The target was a CGNR zinc finger domain-containing protein from Nonomuraea, or possibly a single domain of it. Its binding site combined a largely nonpolar helical surface with a neighboring strand and several loops, and had charged side chains scattered around it.

Target sequence: MELAVLLVNVLAVGEAHGRDLEPPADGAARRAAVLDATARLERPPAGALTAADADHLAEVAAELRPVFGGGPDSVGSLNALLVRYGAVAHLSGEPPMLAFHQPGASLVEAWAADIGTALAMVIGVGQGVRLRSCEAEGCSLVFFDVTRNASRRFCGLSCQNRAKASAYRARRRS

The starting design was a minibinder of 78 residues in three helices: DDVELVAIQFPQLQFELLAQLEAPGVSRADRLAAFDAAERSSRRIVEEYLKDSENPDEIRAAYREFQAILRERRRGLN

Its first helix lay across the target's A118, M121 and V122 and along the strand from M97 to A99. The second helix and the loop after it reached the target's E2, E42, R43, V146 and R148, while the third met the target near P95. All structures and binding effects here were computed rather than measured, and may be mistaken. Each step edited the best design so far and was compared with it.

The first step combined I8E and Q20M in the binder's first helix. I8 had packed on the target's V122, while Q20 only grazed the target's P44, P45 and L107. The variant was a far poorer predicted binder and was dropped. It had no reliable placement on the target. Putting a carboxylate against a nonpolar surface was a plausible cause, though Q20M may have contributed.

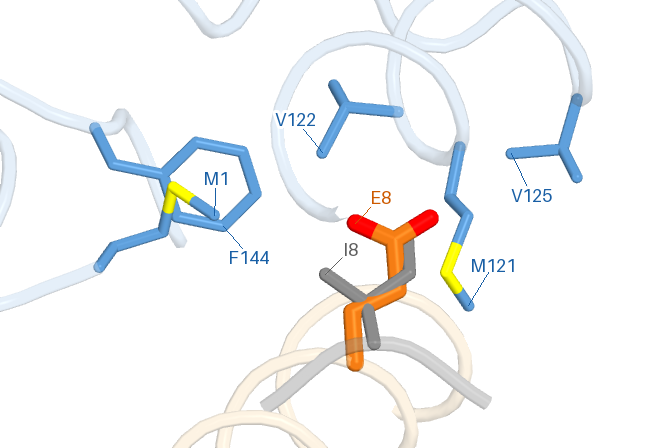
I8E near the target's M121, V122 and V125, with the variant laid onto the earlier pose, the old side chain gray, the new one orange and target residues blue. In every panel, a dashed line is a polar contact in that particular model; only those that persist from model to model count as bonds in the text.

Next came Q12M. The binder's Q12 had hydrogen-bonded to the backbone of the target's M1 and packed against both M1 and A118. Predicted binding was essentially unchanged, and glutamine stayed. Methionine kept the A118 contact and gave up those with M1, which suggested that the hydrogen bond was dispensable or was offset by small packing changes elsewhere.

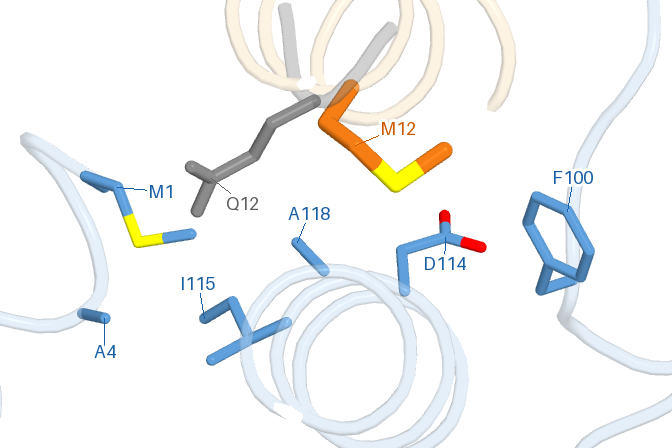
Q12M with the target's M1, F100, D114 and A118.

D52I changed the loop after the binder's second helix, where the aspartate had packed on the target's R148, formed a salt bridge with it and hydrogen-bonded to its backbone. The edit was computed to be strongly unfavorable and was discarded. No dependable model of the complex emerged. Isoleucine can supply neither the charge nor the side-chain hydrogen bond, so this loop had probably lost an anchor.

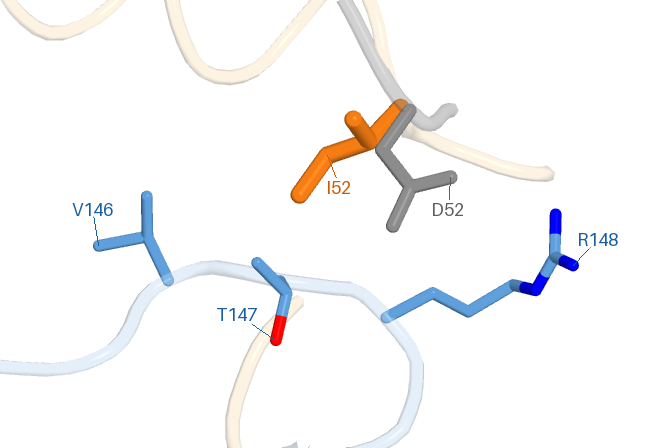
D52I, laid onto the earlier pose, beside the target's V146, T147 and R148.

The fourth step paired F15S with Y49F. In the middle of the first helix, F15 had packed on the target's L98, A99, F100, D114 and M121; in the second helix, Y49 had rested on the target's V146. Together the edits were predicted to improve binding greatly, and this became the best design so far. F49 still lay on V146. S15 packed on A99 and hydrogen-bonded to the target's H101, D114 and F100 backbone, while the binder's I8 gained contact with M121 and its P11 with F100. A small hydroxyl probably satisfied polar groups that the ring had merely covered, and let the helix settle closer, although this step could not divide the credit between the edits.

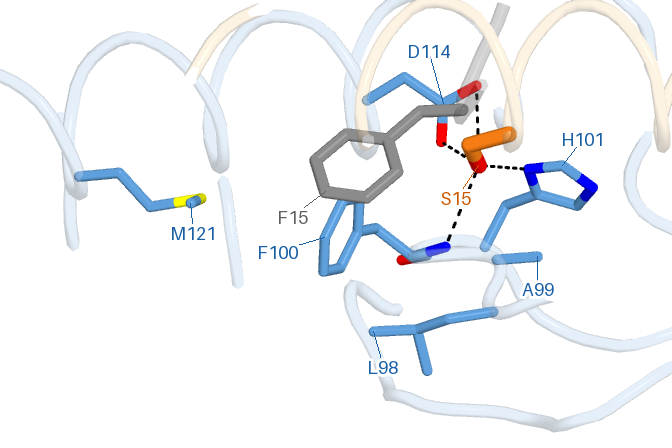
F15S among the target's L98, A99, F100, H101, D114 and M121.

L17K, D52N and R73M were then made together. The binder's L17 had packed on the target's M97, and D52 had held the target's R148. R73, in the third helix, had hydrogen-bonded to the target's S92 backbone and lain against G93, P95 and M97. This variant was expected to be a much weaker binder and was set aside. Its position on the target was uncertain. Each edit carried a possible cost: a charge beside M97, a missing salt bridge to R148, or the loss of a hydrogen-bond donor at position 73.

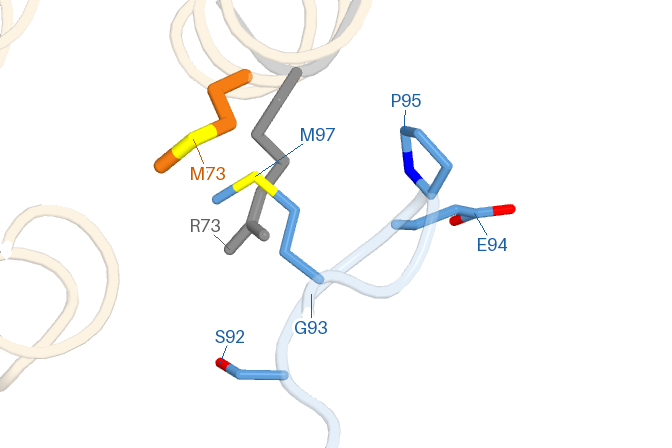
R73M, laid onto the earlier pose, near the target's S92, G93, P95 and M97.

E54Y replaced the other acidic residue in the binder's loop, which had also packed on the target's R148 and formed a salt bridge with it. The change was predicted to impair binding, so it was not kept. Tyrosine still touched R148, but without the ion pair. A bulky ring may have suited this loop poorly, and the step could not separate that effect from the loss of charge.

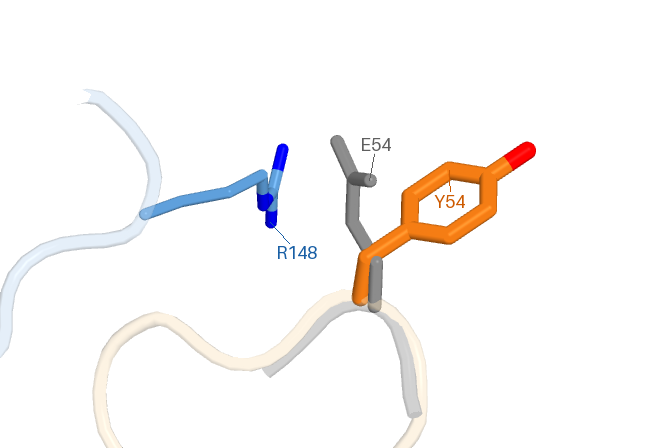
E54Y beside the target's R148.

The seventh step was E16I, in the first helix. The glutamate had packed on the target's L3 and formed a salt bridge with the target's R43. The result was a far poorer predicted binder and went no further. The modelling found no convincing bound arrangement. Isoleucine might have suited L3, but it could not pair with R43, and that pairing seemed to be what mattered.

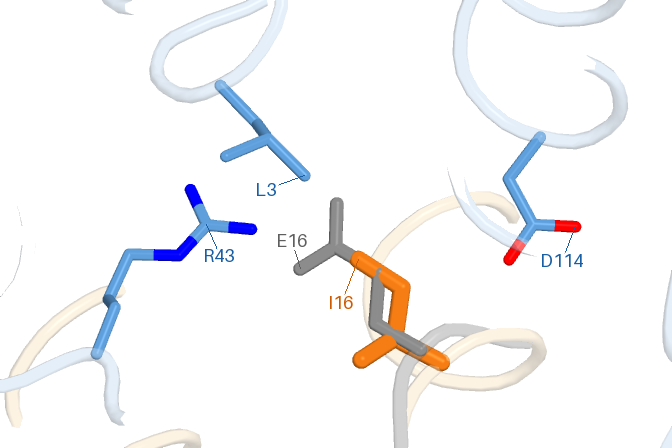
E16I, laid onto the earlier pose, with the target's L3, R43 and D114.

P11L and E16G followed. The binder's P11 had rested on the target's F100, and E16 again had its contacts with the target's L3 and R43. The pair was computed to be highly unfavorable and was rejected. Once more the binder could not be placed reliably. Losing the R43 salt bridge fitted the previous result, but glycine also tends to destabilize helices, and the effect of leucine at position 11 remained unknown.

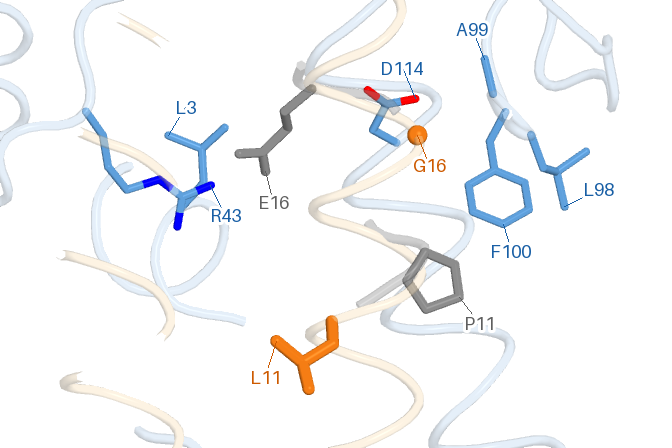
E16G and P11L, laid onto the earlier pose, with the target's L3, R43, F100 and D114.

The ninth step brought L18V, E54D and R73K. L18 had packed on the target's S92, M97 and A99, and E54 had paired with the target's R148. R73 had bonded to the target's S92 backbone while touching G93, P95 and M97. This variant was a better predicted binder and became the best design so far. V18 kept the leucine's partners and added the target's H101, D54 preserved the salt bridge, and K73 hydrogen-bonded to the backbone of the target's P95 and P96 while packing on P95 and M97. Each edit kept its chemical character in a smaller side chain, which may have allowed a closer fit, but none could be credited alone.

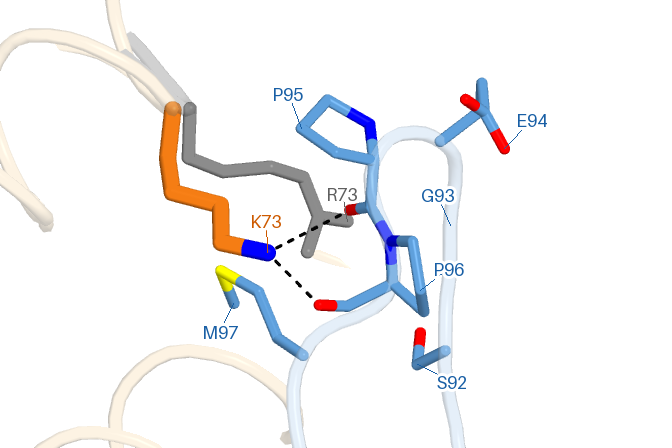
R73K beside the target's S92 and the stretch from G93 to M97.

Q9W, L17I and K73L came next. The binder's Q9 had only brushed the target's M1 and F144, L17 had lain on the target's M97, and K73 had bonded to the target's P95 and P96 backbone. The combination was predicted to impair binding severely and was dropped. W9 packed on M1 and F144, I17 stayed on M97, and L73 touched P95 and M97 without hydrogen bonds. The binder also shifted, so that its E4 left the target's V125 and its L5 left Q127 and R130. The bulky tryptophan may have displaced the helix, or the lost lysine bonds may have loosened the fit.

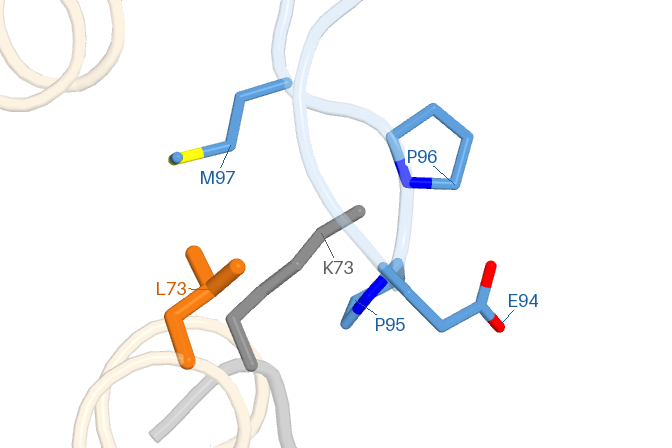
K73L with the target's E94, P95, P96 and M97.

The eleventh step joined E16A, E22N and K73L. Binder residues E16, E22 and K73 had engaged, respectively, the target's R43 by a salt bridge, and its S92 and its P95 and P96 backbone by hydrogen bonds. The variant was expected to be a far weaker binder and was not retained. No trustworthy complex was obtained. That agreed with the earlier replacements of E16 and with nonpolar residues at position 73, without showing which edit cost most.

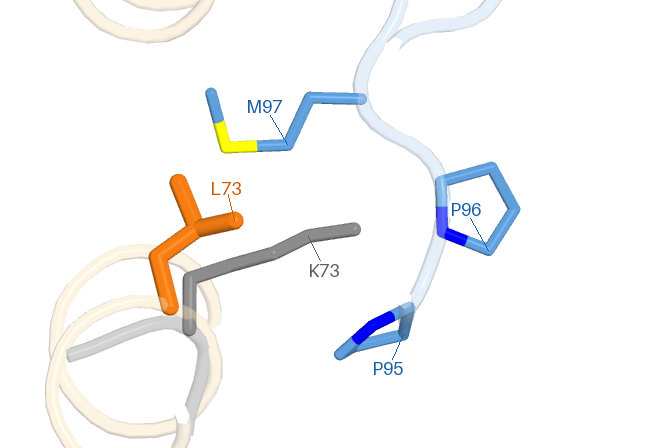
K73L, laid onto the earlier pose, near the target's P95, P96 and M97.

E4Q, L5R and R44H were tried together. Early in the first helix, E4 had packed on the target's V125, and L5 on its Q127 and R130. In the second helix, R44 had formed a salt bridge with the target's E2 and bonded to its L41 backbone, despite lying near the target's like-charged R43. The set was computed to be very unfavorable and was discarded. The binder had no well-defined place on the target. Arginine at position 5 might have been repelled by R130, and a shorter, mostly neutral histidine was unlikely to preserve the pairing with E2.

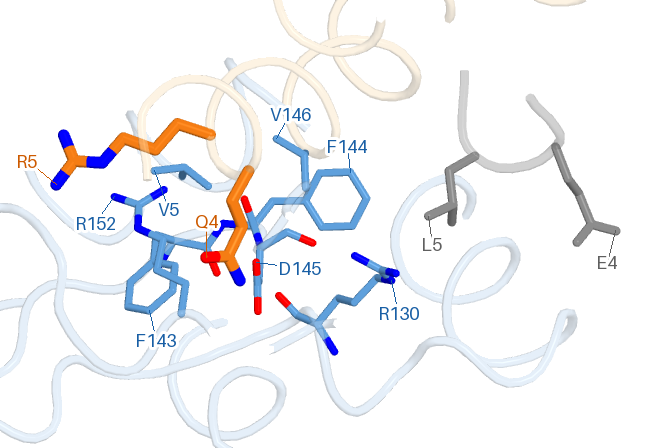
E4Q and L5R, laid onto the earlier pose, near the target's R130, F144 and V146.

The thirteenth step made I8L, A19Q and L21M, all in the first helix. I8 had packed on the target's M121 and V122, whereas A19 had scarcely reached the target's H101 and A110, and L21 had just grazed its M97. Predicted binding stayed about level, and the edits were not adopted. L8 moved onto the target's V125, Q19 packed on A110, and M21 made no consistent contact. Position 8 apparently tolerated another aliphatic residue, although opposing effects could have cancelled.

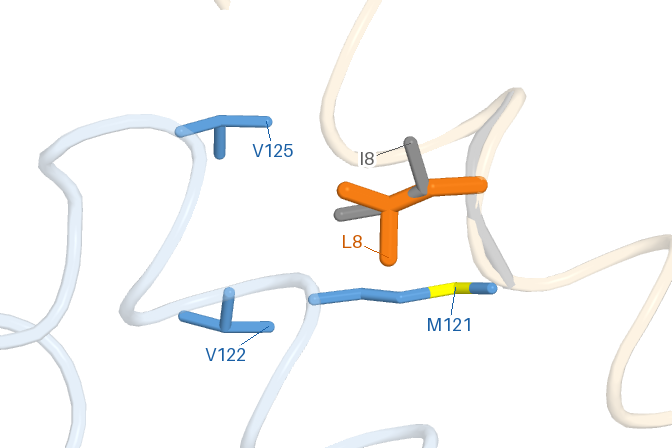
I8L with the target's M121, V122 and V125.

S15F then restored the starting residue at position 15. The serine had packed on the target's A99 and F100 and hydrogen-bonded to its H101, D114 and F100 backbone. The reversion was a poorer predicted binder, so serine stayed. Phenylalanine recovered its old packing, including the target's L98 and M121, but made none of those hydrogen bonds, and the binder's P11 and Q12 lost touch with F100. This isolated edit supported a real contribution from F15S in the fourth step, probably through polar fit, though it did not show that serine explained the whole gain.

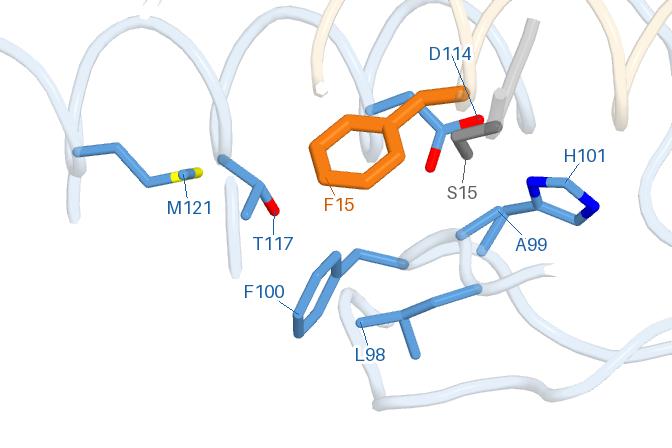
S15F among the target's L98, A99, F100, H101, D114, T117 and M121.

L5F and A19F put aromatic rings on the first helix. L5 had packed on the target's Q127 and R130, and A19 had lain at the fringe of the target's H101 and A110. The pair was predicted to impair binding and was left behind. F5 kept the same partners, and F19 reached the target's S106, L107 and A110. Meanwhile the binder's Q12 lost the target's F100 and T117, and its Q20 lost a hydrogen bond to the target's P44 backbone. The rings may have nudged the helix, but the contacts did not clearly explain the result.

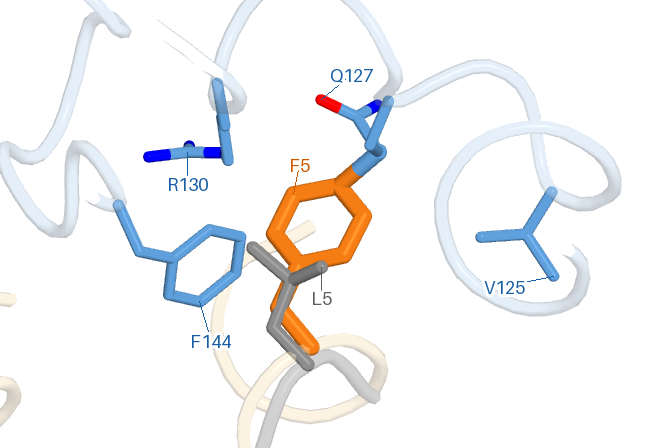
L5F with the target's V125, Q127, R130 and F144.

Q9E changed a glutamine that had made only glancing contact with the target's M1 and F144. The edit was computed to be favorable, and the variant became the best design so far. E9 packed on M1 and hydrogen-bonded to its backbone. The binder's L5 also gained the target's F144 and its I8 gained A118, while its Q12 lost F100 and T117. A carboxylate probably suited the hydrogen-bond donor, and possible positive charge, at the start of the target chain.

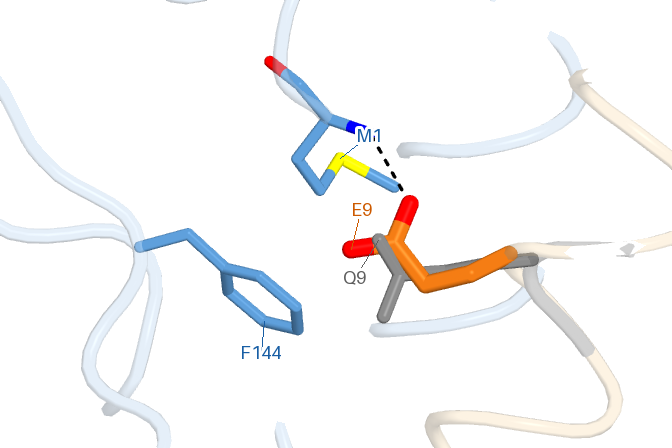
Q9E beside the target's M1 and F144.

The seventeenth step combined D1E and D54T. At the binder's N-terminus, D1 had hardly touched the target's Q127, while D54 had packed on the target's R148 and formed a salt bridge with it. The variant was expected to bind about as well as before and was not carried forward. E1 remained peripheral, and T54 packed on R148 without the ion pair. With the binder's D52 still present, charge at position 54 seemed dispensable, which pointed toward bulk as the earlier tyrosine's problem. New contacts from the binder's Q20 and L21 could also have compensated.

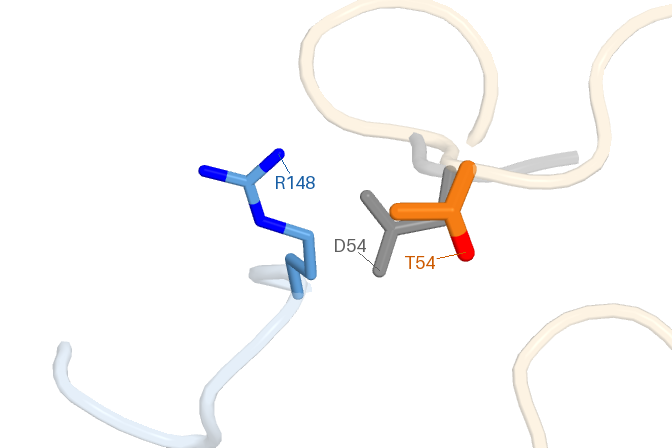
D54T beside the target's R148.

The best design overall came from the sixteenth step and carried Q9E, F15S, L18V, Y49F, E54D and R73K. It was a far better predicted binder than the start, with a confidently modelled interface.

Final sequence: DDVELVAIEFPQLQSELVAQLEAPGVSRADRLAAFDAAERSSRRIVEEFLKDSDNPDEIRAAYREFQAILREKRRGLN

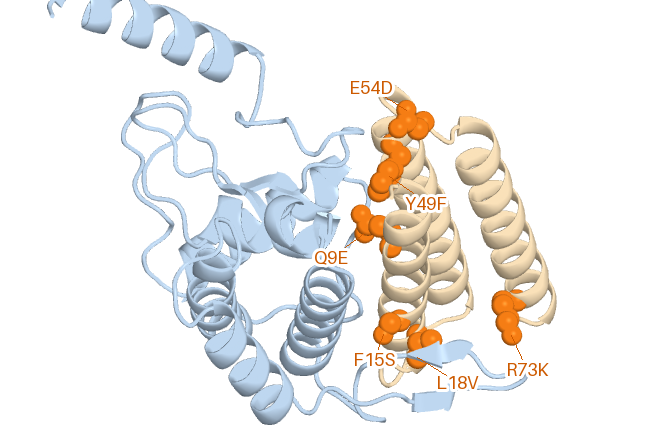
The final complex, with the target pale blue, the binder pale orange and the side chains that differ from the start as orange spheres.

For this target, the predictions favored a first helix that matched nonpolar patches with aliphatic side chains and polar groups with hydrogen-bonding partners. Binder position 8 suited isoleucine or leucine against the target's helical surface around M121, V122 and V125, while the binder's L17 and V18 covered the target's M97 region. The clearest single-edit preferences were serine at 15, facing the target's F100 backbone, H101 and D114, and glutamate at 9 and 16, facing the target's M1 and R43 respectively, together with aspartate at 52 for the target's R148. Position 54 accepted a small polar residue, and position 12 tolerated methionine. On the weaker evidence of combined edits, the predictions also favored lysine at 73 for the target's P95 and P96 backbone, and keeping the binder's R44 opposite the target's E2. They argued against removing the acids at 16 or 52 and against aromatic rings at 15 or 54. More tentatively, they disfavored charges at 8 or 17, arginine at 5, nonpolar residues at 73, and large rings at 5, 9 or 19, even where those added packing.